Scientist: The target is Cupin 2, a conserved barrel protein from Hyphomicrobiales, and the binder is a nanobody. Residue numbers run sequentially along each chain shown.
Target sequence: MTRKILIALTIAAIAGTAFAQQSGIKRTPLQKVEFPEGYVTVSGLAELPSGGSIGRHTHPGIETGYLLEGEAVMSIDGQADKHLKAGDSYSIPAGVVHDAKAHGDKGAKVMAVWVVDKTKPLATPAP
Starting nanobody: QVQLVETGGGLVQAGGSLRLSCVASGGISSINAMGWFRQAPGKERDFVAGIDLVFELEYYQDSVKGRFTISRDNAKNTVYLQMNSLKPEDTAVYYCKASSSRSIDYNGQADVWGRGTLVTVSS
Every structure and every binding effect we discuss is a computed prediction, not a measurement. The first trial is L57S, in the nanobody's second binding loop, CDR2. How does it fare against the starting design, our first template?

Colleague: Predicted affinity decreases sharply, so the template stays as it is. In the template, the binder's Leu57 lies against Lys32, Val42 and Leu122 of the target. With Ser57, the calculation no longer settles on a trustworthy placement, so there are no new contacts to read. A likely reason is that serine is too small and polar to replace leucine's greasy cover over Val42 and Leu122.

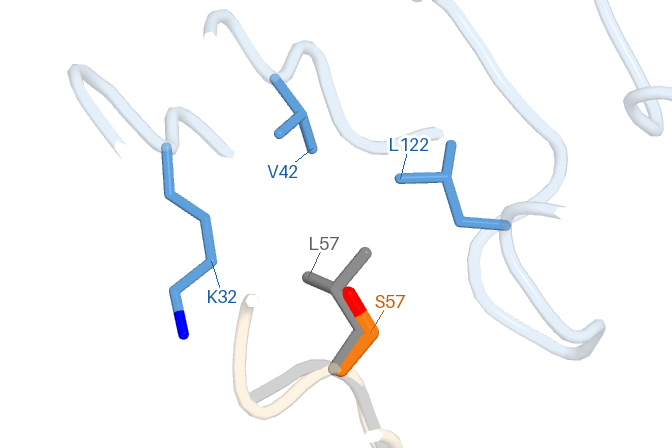
Close-up of L57S, with the old binder side chain in gray, the new one in orange and the target's Lys32, Val42 and Leu122 in blue. These views use one predicted model apiece and draw its polar contacts as dashes; the text follows the consensus of the predictions, so the two can differ.

Scientist: The next trial moves to CDR3, the third binding loop, with the replacement S101P. What does proline do there?

Colleague: It is disfavored by the calculation, by a plain margin, and the template is unchanged. The binder's Ser101 rests against the target's Pro125, while Pro101 keeps no lasting contact with the target. The whole binder also shifts. Leu57 gains Val40 and the binder's Ile104 reaches Gly52, but the edge near the first loop suffers: Ala24 leaves the target's Phe19, and Ser29 loses both its packing and its backbone-to-backbone hydrogen bond with Gln21. Proline is more rigid than serine, which may be why the loop no longer sits as it did, though the contacts alone can't prove it.

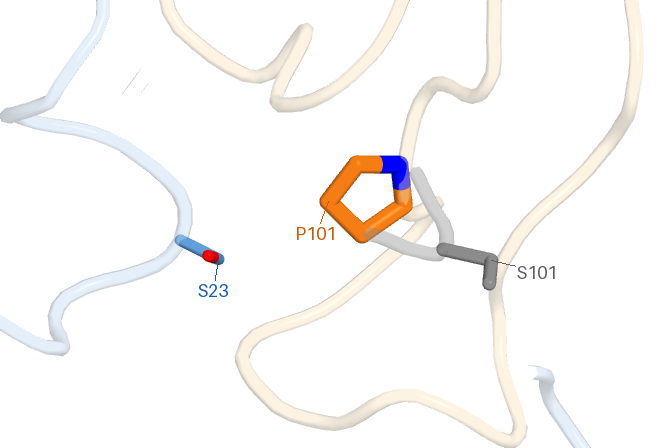
Close-up of S101P in the binder, with the target's Ser23 drawn.

Scientist: Staying in CDR3, the trial after that is A110D. It swaps a small, nonpolar side chain for a negatively charged one. Does it touch the target?

Colleague: Predicted affinity increases, and A110D is carried into the template. Yet neither Ala110 nor Asp110 has a steady contact with the target, so any benefit is indirect. The binder's pose shifts: the backbone of Phe55 gains a hydrogen bond to the target's Lys32, and Leu57 adds Val40 to its contacts. Against that, Ser29 no longer packs on Gln21, and Ser103 loses its hydrogen bond to Thr124. The contacts don't explain why a change at 110 produces this exchange.

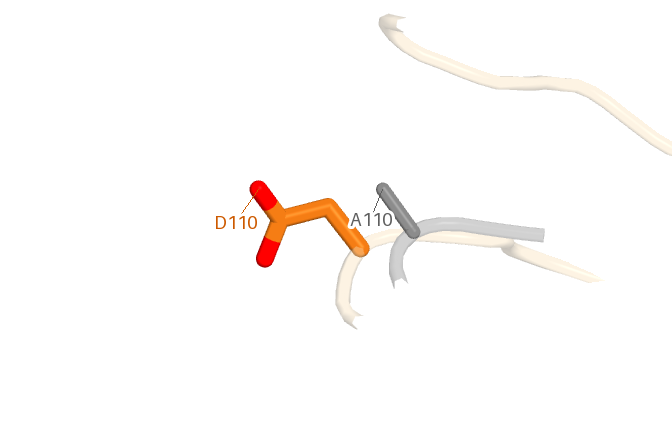
Close-up of A110D in the binder; no target residue is close enough to be drawn.

Scientist: Now three replacements together: I28M+F55L+S100L, one in each binding loop. All three bring in flexible, nonpolar side chains. How does the set compare with the template carrying Asp110?

Colleague: The set is strongly disfavored by the calculation, and the template stays put. No dependable placement emerges for any of the three new residues. Beforehand, the binder's Ile28 only grazes Phe19 and Ser100 has no steady contact, whereas Phe55 is deeply engaged: its side chain meets Pro29, Val42, Gly44, Trp114 and Leu122 of the target. Losing that aromatic ring is a plausible cause, but the three changes came together, so the blame can't be assigned to F55L alone.

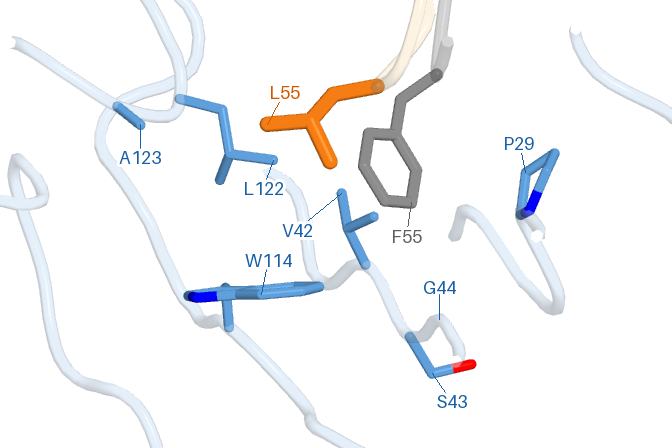
Close-up of F55L in the binder, with the target's Pro29, Val42, Ser43, Gly44, Trp114, Leu122 and Ala123 drawn.

Scientist: Another triple follows: N32S+E56D+Y106F. These are gentler swaps: a smaller polar residue in CDR1, a shorter acid in CDR2, and a tyrosine that loses its hydroxyl in CDR3. What changes?

Colleague: Predicted affinity is essentially unchanged, and the template is kept. Asn32 brushes Ala20, Gln21 and Gln22 of the target; Ser32 brushes only Ala20. At 56, the hydrogen bond to Lys32 comes from the binder's backbone, and it survives the change from glutamate to aspartate. Phe106 still packs on Pro125, just as Tyr106 does, and Ser29 regains contact with Gln21. The retained contact suggests that the ring at 106 matters more than its hydroxyl, although a combined trial could hide small opposing effects.

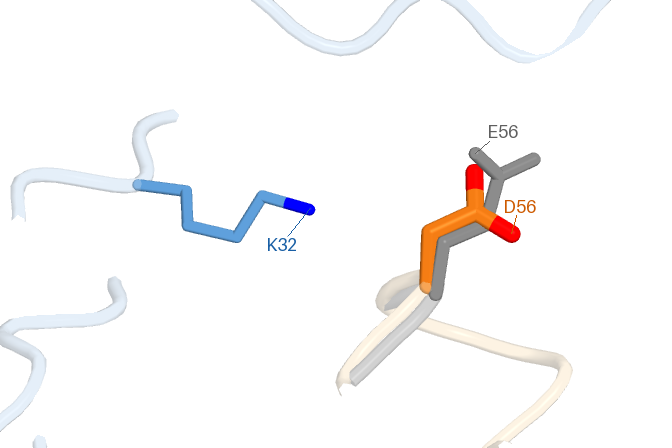
Close-up of E56D in the binder, with the target's Lys32 drawn.

Scientist: E58Q is a single replacement in CDR2. It removes a negative charge while keeping nearly the same size. Does the target notice?

Colleague: Hardly: the calculation rates it level with the template, which remains in place. Both Glu58 and Gln58 merely skim the target's Lys118. The pose moves a little, and the binder's Leu53 gives up its packing on Phe19, without a clear cost. Glutamate's charge could in principle attract that lysine, but with so light a contact it probably contributes little.

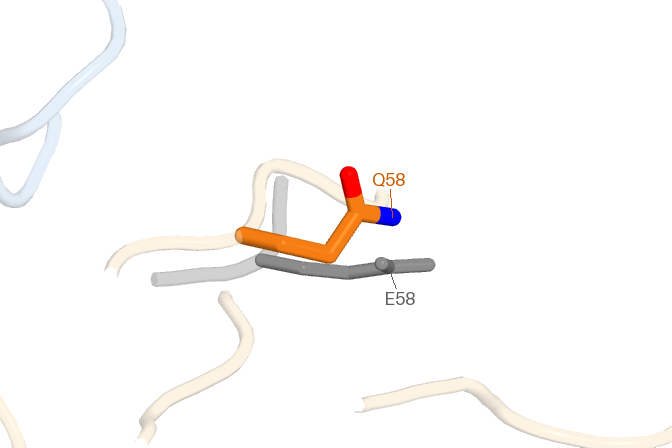
Close-up of E58Q in the binder; no target residue is close enough to be drawn.

Scientist: Back to CDR1 for I28L, which exchanges one greasy side chain for another of the same size but a different shape. Is there a difference?

Colleague: There is no meaningful change in predicted affinity, and the template stands. Ile28 lightly touches the target's Phe19, while Leu28 packs on it more fully. That extra contact brings no visible gain. Since the two side chains are equally nonpolar, the likely reading is that this spot tolerates either.

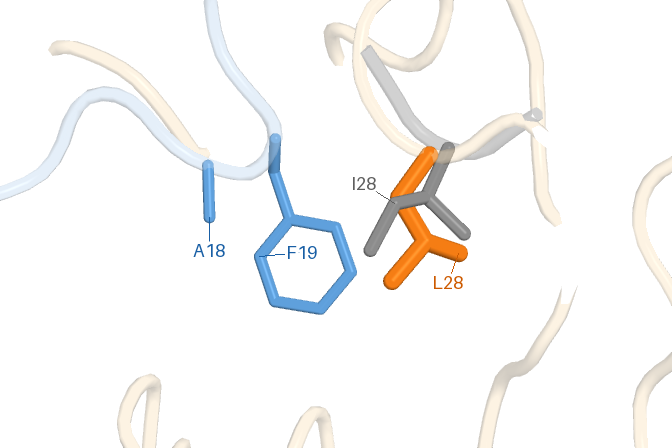
Close-up of I28L in the binder, with the target's Ala18 and Phe19 drawn.

Scientist: The following trial returns to CDR2 with L57E. Glutamate is longer than serine and carries a negative charge, and the target's Lys32 is nearby. Could they pair?

Colleague: The calculation disfavors it heavily, so Leu57 stays in the template. There, Leu57 packs on Lys32, Val40, Val42 and Leu122. With Glu57, no credible placement is found, so a pairing with Lys32 can't be seen. Presumably, setting a charge against Val40, Val42 and Leu122 costs more than the nearby lysine could repay. That also fits the poor result for uncharged but polar serine.

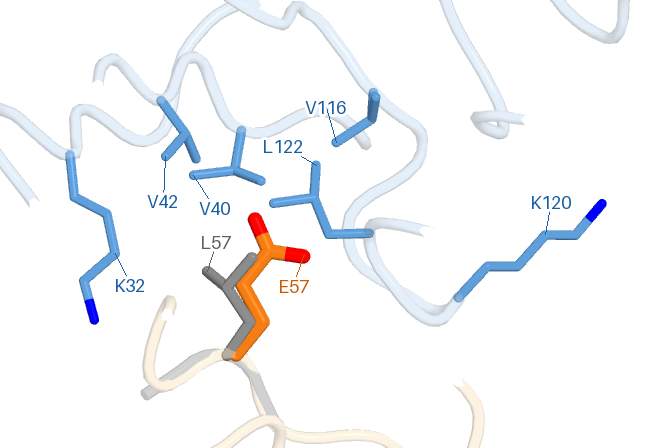
Close-up of L57E in the binder, with the target's Lys32, Val40, Val42, Val116, Lys120 and Leu122 drawn.

Scientist: Now comes I31F+N32L+V54I, two replacements in CDR1 and one in CDR2. All three new side chains are nonpolar. How do they settle?

Colleague: Predicted affinity increases, and all three enter the template alongside Asp110. Ile31 only grazes Phe19 and Ala20 of the target, and Phe31 has no steady contact at all. Asn32 touches Ala20, Gln21 and Gln22 lightly, whereas Leu32 packs firmly on Gln21. At 54, both valine and the slightly larger isoleucine pack on Arg27. The pose also shifts, with Tyr106 gaining Thr124 and Tyr59 losing Thr119. The firmer packing of Leu32 may help, but the trial doesn't separate the three, so the credit belongs to the set.

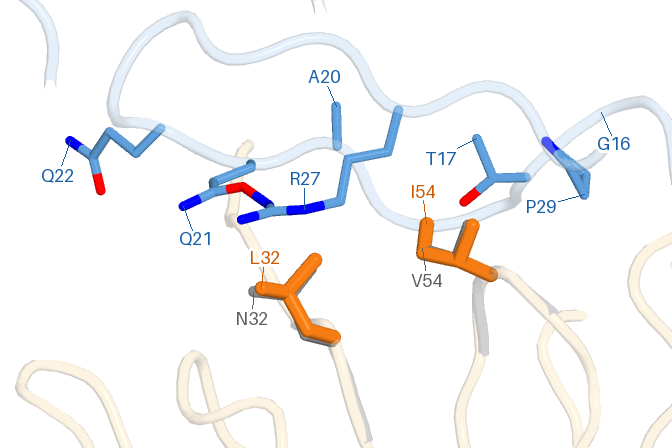
Close-up of V54I and N32L in the binder, with the target's Gly16, Thr17, Ala20, Gln21, Gln22, Arg27 and Pro29 drawn.

Scientist: F55A tests position 55 on its own. It cuts the phenylalanine back to a single methyl group. What is the result?

Colleague: A large drop in predicted affinity, so the template retains Phe55. Its ring fills the space beside Pro29, Val42, Gly44, Trp114 and Leu122, while its backbone bonds to Lys32. Alanine still has a backbone that could make such a bond, yet the calculation gives no reliable pose. The probable cause is the lost bulk, because alanine is far too small to cover the same surface.

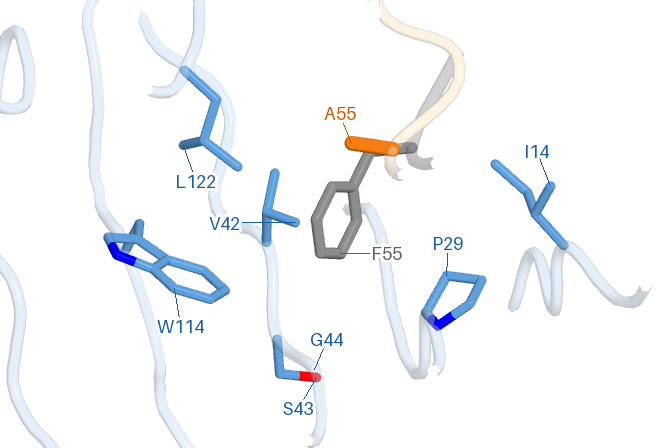
Close-up of F55A in the binder, with the target's Ile14, Pro29, Val42, Ser43, Gly44, Trp114 and Leu122 drawn.

Scientist: At position 106 in CDR3, the trial is Y106W. It keeps an aromatic side chain but makes it larger. Does the extra size find something to pack on?

Colleague: No. It is strongly disfavored by the calculation, and Tyr106 remains in the template. Tyr106 packs on the target's Thr124 and Pro125; Trp106 has no steady contact, and the binder's pose shifts. Phenylalanine kept the Pro125 contact in the earlier triple, so being aromatic is evidently not enough. Tryptophan is perhaps too bulky for this spot.

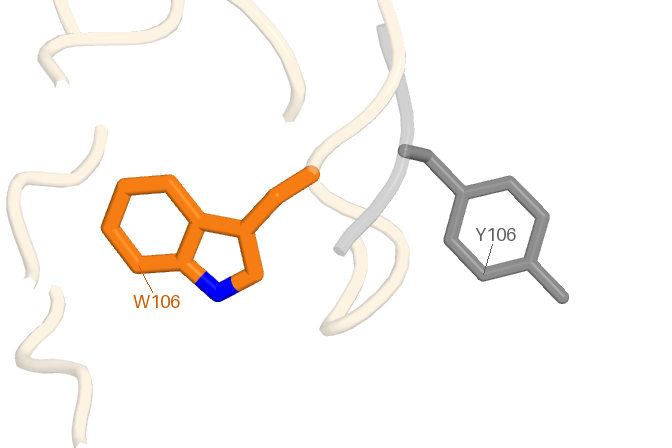
Close-up of Y106W in the binder; no target residue is close enough to be drawn.

Scientist: The next set is S30W+M34V+E56V: a large aromatic replaces a small polar residue in CDR1, a methionine in the same loop is trimmed, and an acid in CDR2 becomes nonpolar. What happens?

Colleague: Predicted affinity falls steeply, and none of the three is carried forward. Before the change, Ser30 packs on the target's Gln22, Met34 has no steady contact, and Glu56 just brushes Lys32. Afterward, the calculation offers no firm position for any of the new residues. The size jump from serine to tryptophan is one suspect, but the loss of glutamate's charge is another, and this trial can't tell them apart.

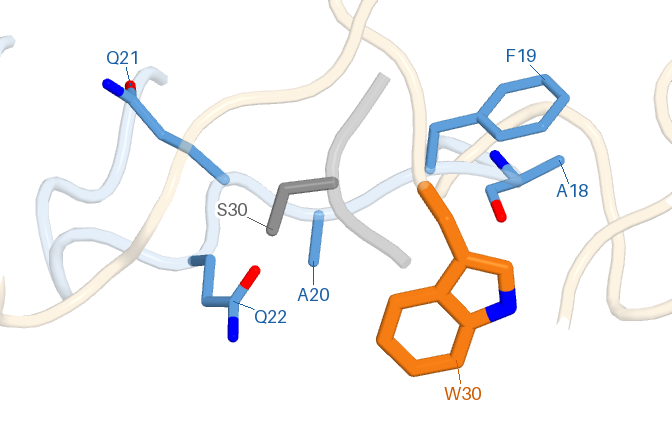
Close-up of S30W in the binder, with the target's Ala18, Phe19, Ala20, Gln21 and Gln22 drawn.

Scientist: Position 55 comes up once more, with F55D. Aspartate is small and negatively charged. How does the site take it?

Colleague: Very poorly: the calculation disfavors it by a wide margin, and the template keeps Phe55. The contacts at stake are the same, with Pro29, Val42, Gly44, Trp114 and Leu122 around the ring. No convincing placement is found for Asp55. Aspartate lacks the ring's bulk and adds a charge, a poor match for a largely nonpolar surface.

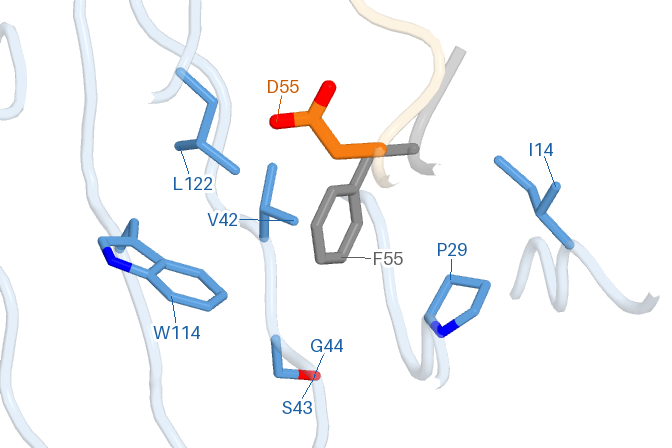
Close-up of F55D in the binder, with the target's Ile14, Pro29, Val42, Ser43, Gly44, Trp114 and Leu122 drawn.

Scientist: R102Y, in CDR3, replaces a long, positively charged side chain with an aromatic one. What was the arginine doing?

Colleague: The replacement raises predicted affinity by a large margin and joins the template. Arg102 packs on the target's Ala123, but it also sits near Arg27, another positive charge. Tyr102 keeps Ala123 and adds Leu122. Elsewhere, Leu32 now reaches Arg27, Phe55 adds Ser43 and Ser101 packs on Pro125. There are losses too: Leu57 lets go of Val42 and Leu122, and Tyr106 leaves Thr124. The best inference is that removing the clash of like charges, while gaining an aromatic surface, outweighs those losses.

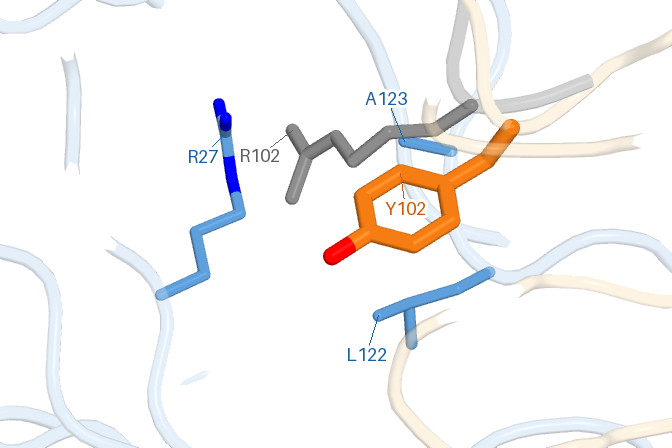
Close-up of R102Y in the binder, with the target's Arg27, Leu122 and Ala123 drawn.

Scientist: With Tyr102 in place, Leu57 touches only Lys32 and Val40 of the target. L57S is tried again on this template. Does position 57 still matter?

Colleague: It does: predicted affinity again decreases sharply, and Leu57 stays. Ser57 yields no trustworthy pose, just as in the original design. Even with fewer contacts around it, the position seems to need leucine's nonpolar bulk, which serine can't supply.

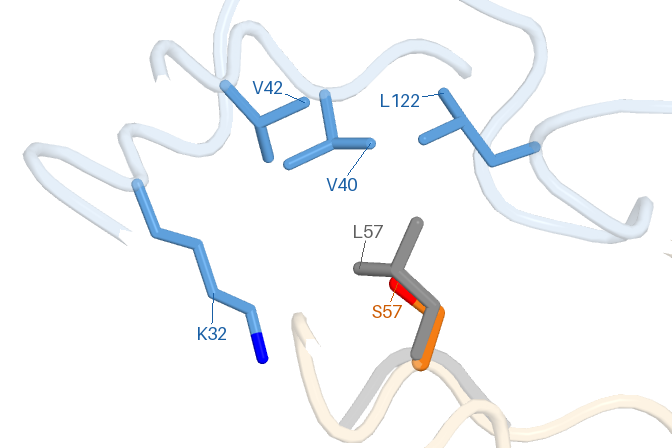
Close-up of L57S in the binder, with the target's Lys32, Val40, Val42 and Leu122 drawn.

Scientist: Which design stands as the overall best, then?

Colleague: The template with Tyr102, which combines A110D, I31F+N32L+V54I and R102Y. Its predicted affinity is far better than the starting design's, and its interface is modelled with confidence.
Best design: QVQLVETGGGLVQAGGSLRLSCVASGGISSFLAMGWFRQAPGKERDFVAGIDLIFELEYYQDSVKGRFTISRDNAKNTVYLQMNSLKPEDTAVYYCKASSSYSIDYNGQDDVWGRGTLVTVSS

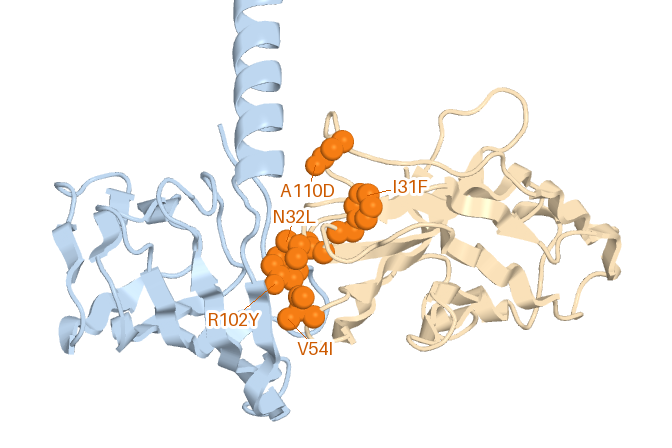
The whole final complex, with the target in pale blue, the binder in pale orange and the side chains that differ from the start shown as orange spheres.

Scientist: So what does this target want from a binder?

Colleague: The predictions favor a nonpolar center built on CDR2. Position 55 wants a large aromatic: phenylalanine covers Pro29, Val42, Gly44, Trp114 and Leu122, and alanine and aspartate both fail there. Leucine also fails, but only in a set with other changes. Position 57 wants leucine, since serine fails on two templates and glutamate fails despite the nearby Lys32.

Scientist: And around that center?

Colleague: In CDR3, tyrosine at 102 is favored over arginine, so avoid placing positive charge beside the target's Arg27. At 106, keep tyrosine; phenylalanine looks tolerable within a neutral set, but tryptophan does not. Serine at 101 is preferred to proline. Asp110 helps without touching the target, for reasons the contacts leave open.

In CDR1 and at 54, the set Phe31, Leu32 and Ile54 is favored as a group, with no proof of which member matters. Positions 28 and 58 are forgiving, at least toward leucine and glutamine respectively. Treat tryptophan at 30 with caution, as it was tried only in a failing set. Tyr59, against Lys120 and Pro121, and Ser103, against Pro121 and Thr124, also belong to the final interface, but neither was varied, so their importance remains untested.